Nanobody substitutions against an Enterobacteriaceae transferase

The site on this Enterobacteriaceae transferase mixes hydrophobic side chains on short strands with acids, arginines and exposed backbone. A binder has to cover the nonpolar patches while finding partners for the polar groups it buries beside them. The binder here is a nanobody of 119 residues. All complexes are modelled, and all outcomes are predictions from those models rather than measurements.

Target sequence: MLHAYEYAIVEGNCVLKHHVLIGGNAVVRGEPILLDEHVVIQGESRISGAVIIENHVELTDHAVVEAFDGDTVHVRGPKVINGEERITRTPLAGLL

Starting nanobody: QVQLQESGGGLVQAGGSLRLSCAASGTIDDDYYMGWYRQAPGKQREWVAGILDRGFELYADFVKGRFTISRDNAKNTVFLQMNSLKPEDTAVYYCNRNSPNYYGGRNPWGKGTQVTVSS

In silico complex, binder last:
């Protein structure tokens, strides 16, 4: 079940499956985005890039989950990501 | 640590088919996401298709049913069957494998396998 509310943005190649809620001022943008099995994304949280989130995961406040440069970030719960927490996987060019 | 080897690329005429392989070796977890990506000269690497450990398949919009991802877990190998190839599919194809909840370090990319589609 998917709910997107007044200010939430969902763009890109997003696959939303069982029991997914996206609300608040959340921004979900990427390819691929897979959200499945009790995923709640609210507050001013942001998901960008190639991101897989599954199995009882909540993002709220200013949580960030992002991937760059063709990498993928995979979060498998149960897990709560809140406050200013940032989950990212950004490969550094060689020896930065 | 996991090592990945892409193979199966080559030169093919438009409309033809190729089957790419991504073989994993080393220390291999049963929990994974494996993605196929491609990069043409002068362009950014782009996602093509992916498969989860539980068998769920994901495809980029431009694939339009032309490519099929599959796997043989006994051999730790993931495949990309590419049909109805177009010149626009010309690129180096890479695979990558990710474990859930692991975010440290560089995600190693291999040398890839060249696919060239002539018109």
């Amino acid at each position: 079940m998917l709910h997107a509310y007044e200010y939430a943005i969902v763009e890109g190649n997003c696959v939303l499956k069982h029991h997914v809620l996206i609300g608040g001022n959340a921004v979900v943008r990427g390819e691929p985005i897979l959200l499945d099995e009790h995923v709640v994304i609210q507050g001013e949280s942001r998901i960008s890039g190639a991101v897989i989130i599954e199995n009882h995961v909540e993002l709220t406040d200013h949580a960030v989950v992002e991937a760059f440069d063709g990498d993928t970030v995979h979060v498998r719960g149960p897990k709560v990501i809140n406050g200013e927490e940032r989950i990212t996987r950004t490969p550094l060019a060689g020896l930065l | 640590q996991v090592q990945l080897q892409e193979s199966g690329g080559g030169l093919v005429q438009a409309g033809g088919s190729l089957r790419l392989s991504c073989a994993a070796s080393g220390t291999i977890d049963d929990d994974y996401y494996m993605g196929w990506y491609r990069q043409a000269p002068g362009k950014q690497r782009e996602w093509v298709a992916g498969i989860l450990d539980r068998g769920f398949e994901l495809y980029a919009d431009f694939v339009k049913g032309r490519f099929t991802i599959s796997r043989d877990n006994a051999k730790n190998t993931v495949f990309l069957q590419m049909n109805s190839l177009k010149p626009e599919d010309t690129a180096v194809y890479y695979c990558n494998r990710n474990s859930p909840n692991y975010y440290g370090g560089r995600n190693p990319w291999g040398k890839g396998t060249q696919v060239t589609v002539s018109s």

Numbering runs sequentially along each chain, without an antibody scheme. Substitutions are always in the nanobody, and target residues are identified as such. At the start, CDR2 and nearby framework lie over target Val15, Pro32 and Leu34, CDR1 reaches target Ile52 and Arg76, and CDR3 runs along target His74 and Arg89. The starting design is the first running best.

The first mutant combines Leu52Tyr and Arg54Met in CDR2 with Tyr103Leu in CDR3. Leu52 packs against target Leu34 and Ile52, Arg54 forms salt bridges with target Asp36 and Glu54, and Tyr103 rests on target Val73, Val75 and Ile87. The mutant is predicted to bind far worse, and no reliable pose emerges. Lost charge pairing and altered packing are both plausible causes.

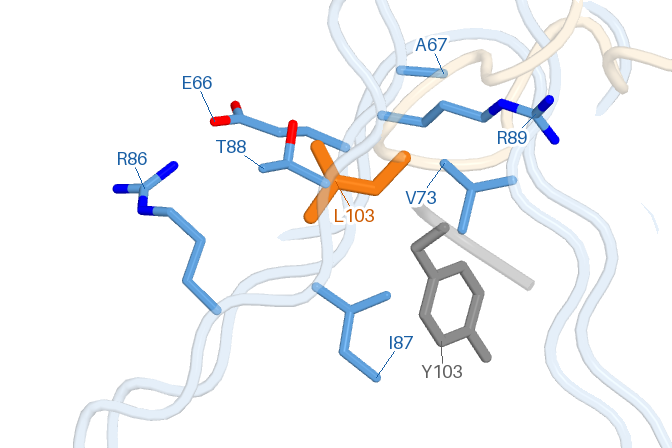
Tyr103Leu laid onto the earlier pose near target Val73, Ile87 and Arg89, with the old side chain gray, the new one orange and target residues blue. In every panel, a dashed line is a polar contact in that particular model; the description keeps to bonds found in a majority of the models.

Next come Leu52Phe, Tyr59Leu and Tyr102Lys. Leu52 sits on its hydrophobic patch, while the backbones of Tyr59 and Tyr102 hydrogen-bond to target Asn13 and Arg89, respectively. The modelled interaction gets much weaker, with no dependable placement. A ring may be too bulky at 52, or the lysine may be repelled by target Arg89.

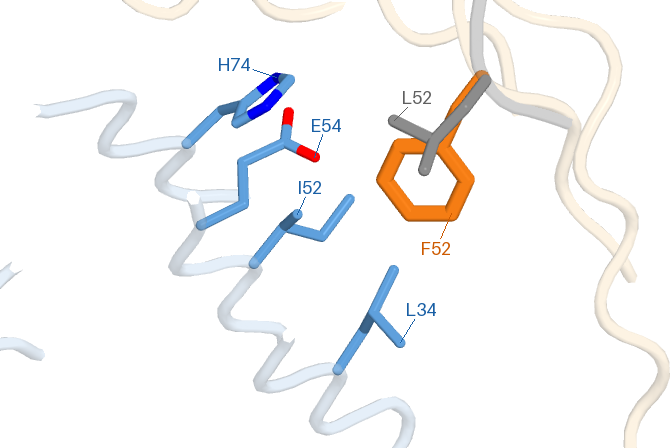
Leu52Phe laid onto the earlier pose beside target Leu34, Ile52, Glu54 and His74.

Ser99Ala and Asn101Gly both fall in CDR3. Ser99 only grazes target His74, whereas Asn101 pairs backbones with that residue, packs on target Arg76 and hydrogen-bonds to its backbone. Predicted binding is far worse. The pose shifts, Gly101 pairs with target Thr90 instead, and Pro100 leaves target His74 and Arg76. Glycine's flexibility and missing side chain probably let the loop slip.

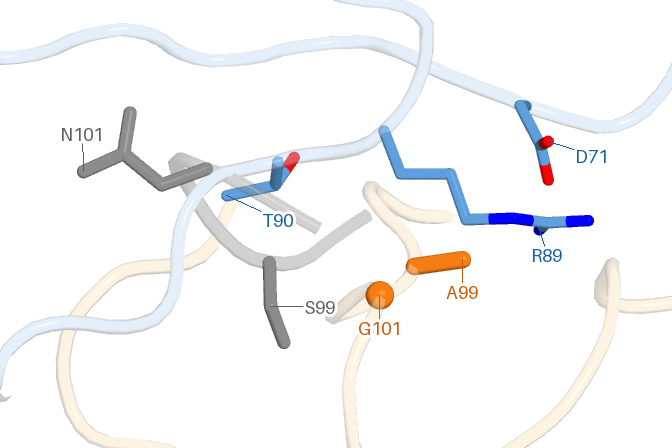
Asn101Gly and Ser99Ala near target Asp71, Arg89 and Thr90, with the old binder laid onto the new pose.

Tyr59Leu is now paired with Asn107Thr. Tyr59 has its backbone bond to target Asn13, and Asn107 in CDR3 has no lasting contact. This mutant is predicted to bind better and becomes the running best. Leu59 only brushes target Asn13, but Thr107 packs on target Asp71 and hydrogen-bonds to it, to the target's Thr72 backbone and to its Arg89. A small hydroxyl side chain seems to suit this polar stretch, though its effect is not isolated.

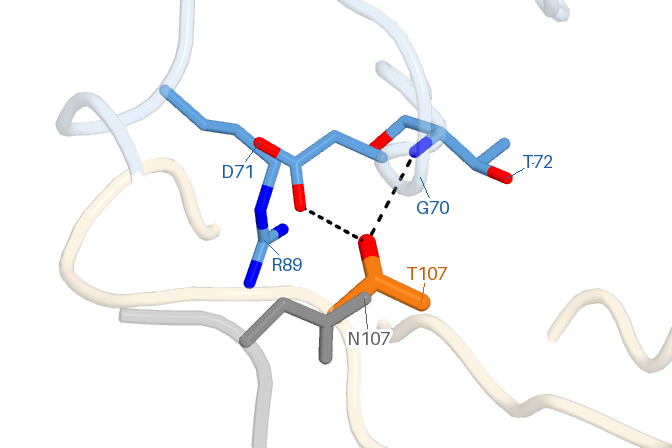
Asn107Thr among target Gly70, Asp71, Thr72 and Arg89.

On that background, Tyr33Lys and Tyr103Asp replace two rings. Tyr33 in CDR1 lies against target Ile52 and Thr72, and Tyr103 against target Val73 and Ile87. The modelled interaction becomes far weaker, and the nanobody finds no convincing pose. Placing charges against largely nonpolar surfaces probably costs hydration without repaying it.

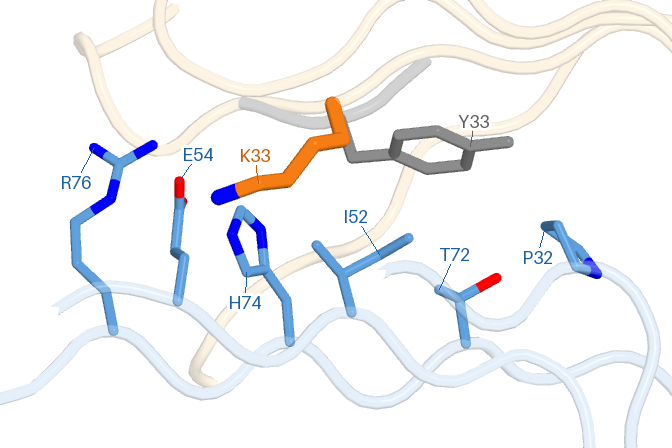
Tyr33Lys laid onto the earlier pose near target Ile52, Glu54, Thr72 and His74.

Tyr103Ile comes with Thr107Val. Tyr103 covers target Val73 and Ile87, and Thr107 bonds to target Asp71, Thr72 and Arg89. The pair is predicted to bind much worse, again without a reliable pose. Valine keeps threonine's shape but lacks its hydroxyl, and isoleucine lacks the reach and flat face of tyrosine. Either change could matter.

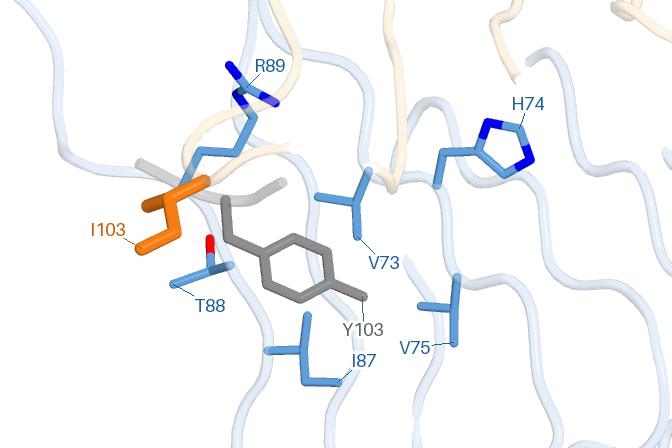
Tyr103Ile laid onto the earlier pose beside target Val73, Val75 and Ile87.

Arg54Asn, Ser99Ala and Gly105Thr follow. Arg54 pairs with target Asp36 and Glu54, Ser99 skims target His74, and the Gly105 backbone bonds to target Arg89. Here the modelled interaction gets weaker. Asn54 makes no stable contact, and Ala99 stays marginal. Thr105 keeps the backbone bond and adds packing on target Leu92, but Tyr102 and Arg106 lose their bonds to target Arg89. The lost salt bridges and the disturbed loop may both contribute.

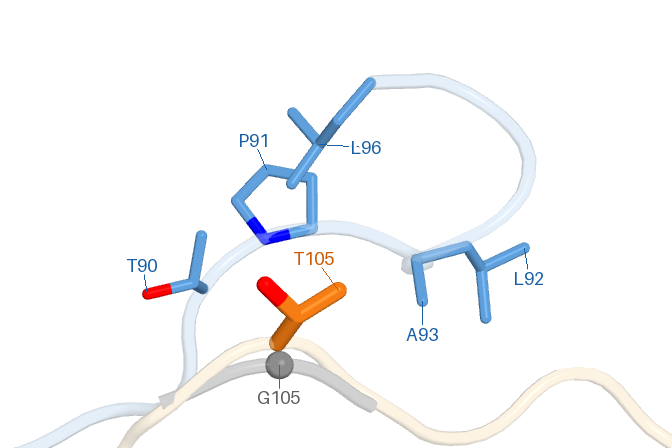
Gly105Thr near target Thr90, Pro91 and Leu92.

Leu59Val and Tyr103Gly shorten two side chains, the first hardly touching target Asn13 and the second packed on target Val73 and Ile87. The prediction is far worse binding, with no trustworthy pose. Removing the ring is the likelier cause, since it would uncover the hydrophobic patch and loosen CDR3.

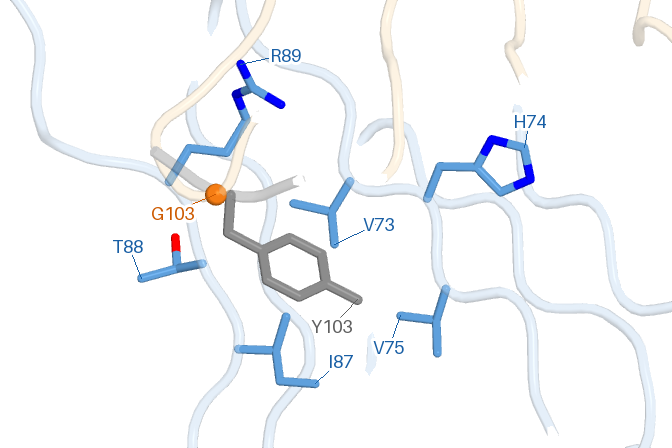
Tyr103Gly laid onto the earlier pose near target Val73, Val75 and Ile87.

Tyr32Leu in CDR1 is joined by Tyr102Glu. Tyr32 has only slight contact with target His74, and Tyr102 bonds through its backbone to target Arg89. This mutant is predicted to bind far worse. Yet Leu32 packs on target His74 and Arg76, and Glu102 adds a salt bridge to target Arg89. Meanwhile Gly104 loses its bond to that arginine, and Arg106 loses its packing and salt bridge with target Asp71. The new contacts may come at the expense of the loop's wider fit.

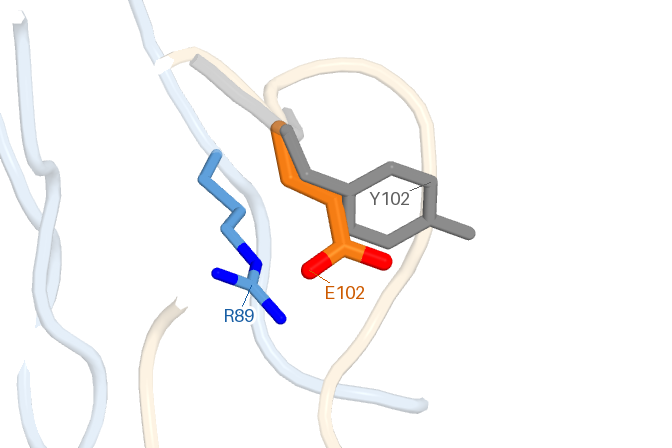
Tyr102Glu beside target Arg89.

Phe56Thr, Gly105Glu and Thr107Ile are tried together. Phe56 in CDR2 covers target Val15, Lys17 and Leu34, Gly105 bonds to target Arg89, and Thr107 engages target Asp71, Thr72 and Arg89. Predicted binding is about unchanged, so the running best stays. Thr56 keeps only target Leu34, Glu105 packs on target Thr90, Ile107 has no steady partner, and Arg54 loses its salt bridges. Regained packing by Leu52 and Leu58 may compensate, though the contacts do not fully explain the result. The Thr107 bonds and Arg54 bridges appear dispensable in this setting.

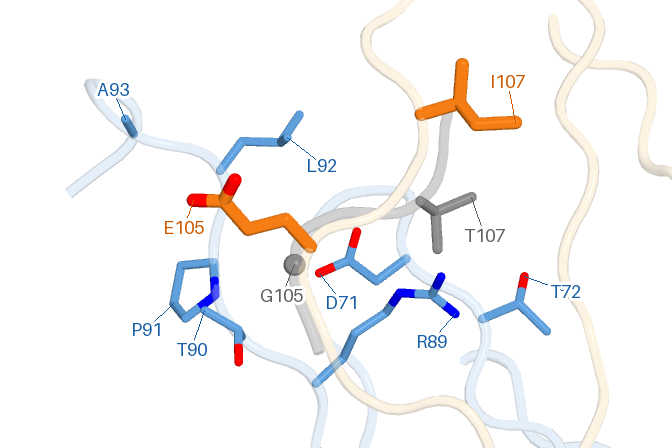
Gly105Glu and Thr107Ile near target Asp71, Thr72, Arg89 and Thr90.

Tyr33Phe, Leu58Phe and Ser99Lys touch all three CDRs. Tyr33 packs on target Ile52 and Thr72, Leu58 packs on target Val15 and Leu34, and Ser99 grazes target His74. The modelled interaction gets stronger, and this becomes the running best. Phe33 now lies on target Leu34 and Ile52, Phe58 extends to target Lys17 and Asp36, and Lys99 remains peripheral. Framework Trp47 gains target Val15 and Leu34, and the Glu57 backbone bonds to target Lys17. Fuller aromatic cover of the hydrophobic patch plausibly outweighs the salt bridges lost to target Arg76 and Asp36.

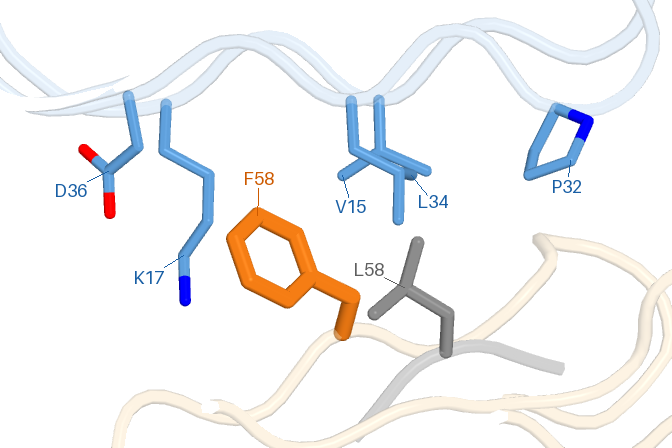
Leu58Phe against target Val15, Lys17, Leu34 and Asp36.

Phe58Leu reverses one of those changes, alongside Asn98Glu in CDR3. Phe58 spans target Val15, Lys17, Leu34 and Asp36, and Asn98 rests on target Thr72. Binding is predicted to be much worse. The pose moves, Leu58 reaches only target Val15 and Leu34, and Phe33 and Trp47 lose some packing. Glu98 pairs with target Arg89 but also sits near target Asp71. Thinner cover and repulsion between acids could each be responsible.

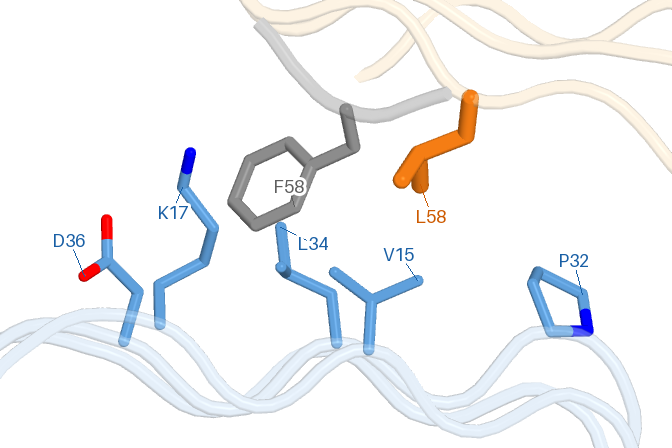
Phe58Leu near target Val15, Lys17, Leu34 and Asp36.

Asp30Ser and Phe56Ala alter the rim. Asp30 in CDR1 has no steady contact, and Phe56 now merely brushes target Asp36 and Glu37. The mutant is predicted to bind better and takes over as the running best. Neither new residue makes much contact, but Asp31 regains its salt bridge with target Arg76, and Arg54 its bridge with target Asp36. The benefit seems indirect, perhaps because removing an underused ring and a spare charge lets neighbours settle.

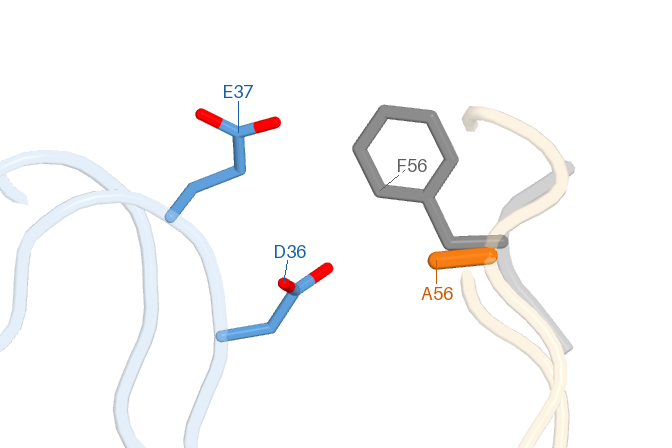
Phe56Ala beside target Asp36 and Glu37.

Phe33Tyr is combined with Asn101Met. Phe33 packs on target Leu34 and Ile52, and Asn101 holds target His74 and Arg76. The modelled interaction weakens. Tyr33 keeps the same partners. Met101 retains the backbone pairing with target His74 but trades target Arg76 for Val75 and Ile87, while Tyr103 loses its packing on target Val73 and Ile87. Methionine may be competing for the patch that the tyrosine fills.

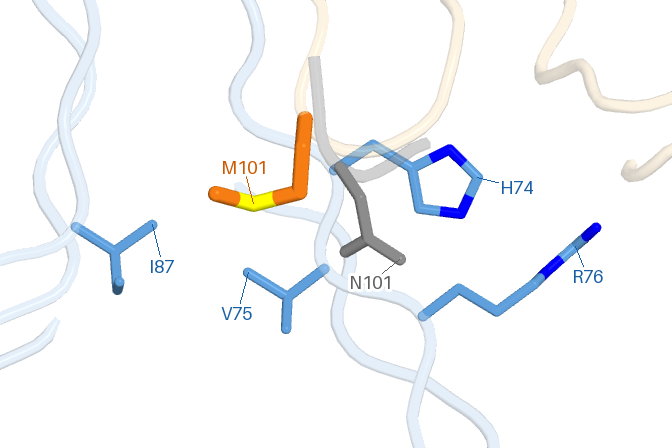
Asn101Met near target His74, Val75, Arg76 and Ile87.

Phe33Leu, Tyr102Trp and Thr107Lys make up another mutant. Phe33 covers target Leu34 and Ile52, Tyr102 lightly touches target Arg89, and Thr107 bonds to target Asp71 and Thr72. Far worse binding is predicted. Leu33 keeps only target Ile52, Trp102 makes a backbone bond to target Arg89, and Lys107 sits near that same arginine without the threonine's bonds. Charge repulsion and reduced packing are likely contributors.

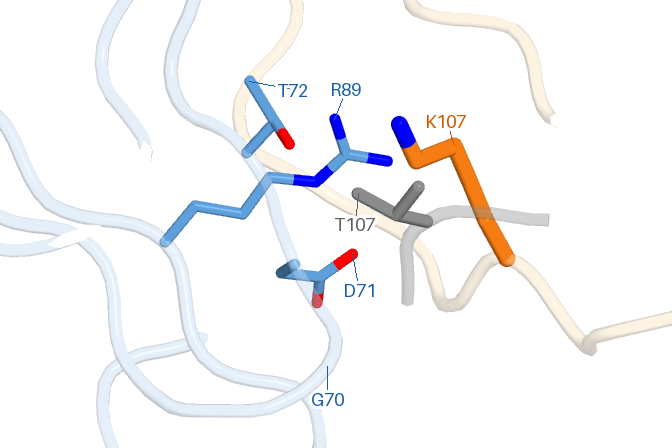
Thr107Lys near target Asp71, Thr72 and Arg89.

Pro100Phe, Tyr103Phe and Gly105Leu all lie in CDR3. Pro100 packs on target His74 and Arg76, Tyr103 on target Val73 and Ile87, and both Tyr103 and Gly105 pair backbones with target Thr90. The modelled interaction gets far weaker. In a shifted pose, Phe100 lands on target Asp71, Thr90 and Leu95, positions 103 and 105 lose steady contact, and Asn101 loses its hydrogen bonds. Replacing both a proline and a glycine probably reshapes the loop, so this says little about the tyrosine hydroxyl.

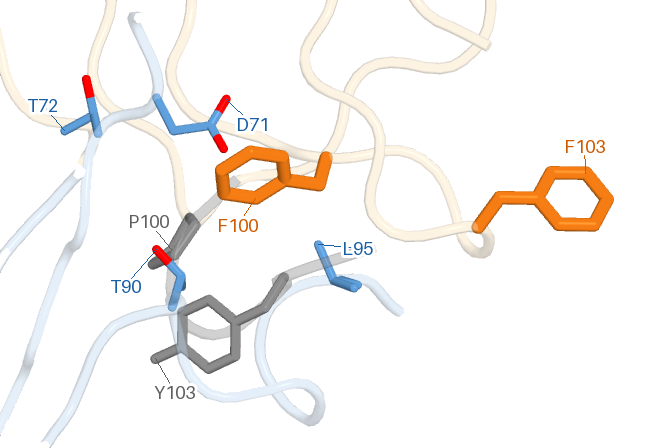
Pro100Phe and Tyr103Phe near target Asp71, Thr72, Thr90 and Leu95, with the old binder laid onto the new pose.

Leu52Asn is tried with Asn101Trp and Arg106Gly. Leu52 now packs on target Glu54, and Asn101 holds target His74 and Arg76. Arg106 forms a salt bridge with target Asp71, packs on target Pro91 and bonds to target Asp69 and Arg89. The mutant is predicted to bind much worse. The pose shifts, and although Asn52 hydrogen-bonds to target Glu54, Gly106 makes almost no contact. Trp101 turns to target Ile87 while Tyr103 loses target Val73. Losing the arginine and crowding the tyrosine are both plausible reasons.

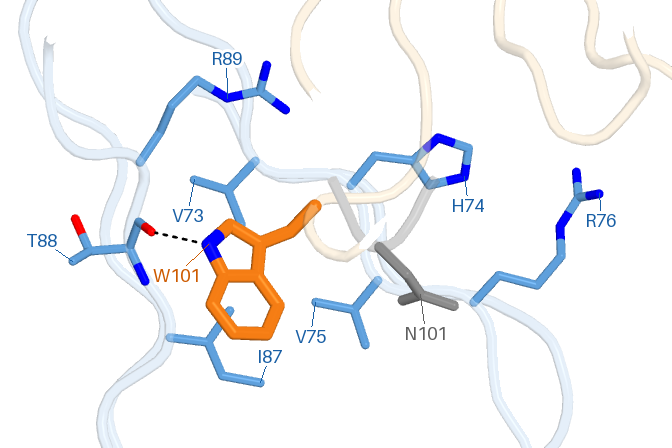
Asn101Trp near target Val73, His74, Arg76 and Ile87.

The overall best carries Asp30Ser, Tyr33Phe, Phe56Ala, Leu58Phe, Tyr59Leu, Ser99Lys and Asn107Thr. It has a confidently modelled interface and is predicted to bind far better than the start.

Final nanobody: QVQLQESGGGLVQAGGSLRLSCAASGTIDSDYFMGWYRQAPGKQREWVAGILDRGAEFLADFVKGRFTISRDNAKNTVFLQMNSLKPEDTAVYYCNRNKPNYYGGRTPWGKGTQVTVSS

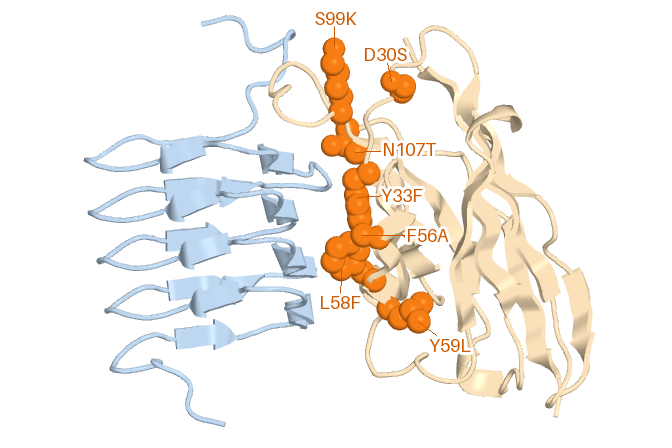
The whole final complex, with the target pale blue, the nanobody pale orange and side chains that differ from the start as orange spheres.

Because substitutions always came in groups, individual preferences remain inferences. The predictions favor aromatic cover of target Val15, Pro32, Leu34 and Ile52, supplied by Phe33, Tyr37, Trp47 and Phe58, with room for a small residue at 56. At the edges, Asp31 complements target Arg76, and Arg54 complements target Asp36 and Glu54, although these bridges can be traded for packing. In CDR3, the predictions favor Pro100 and a compact, polar Asn101 along target His74 and Arg76, and Tyr103 on target Val73 and Ile87. Backbone bonds to target Arg89 and Thr90, with Arg106 and a small polar residue at 107 beside target Asp71, complete the interface.

Every mutant that replaces Leu52, Asn101, Tyr102 or Tyr103 is predicted to bind worse, so these are best kept. The models also argue against charges on the hydrophobic patches, like charges beside target Asp71 or Arg89, and new contacts that pull CDR3 away from the backbone pairing it already has.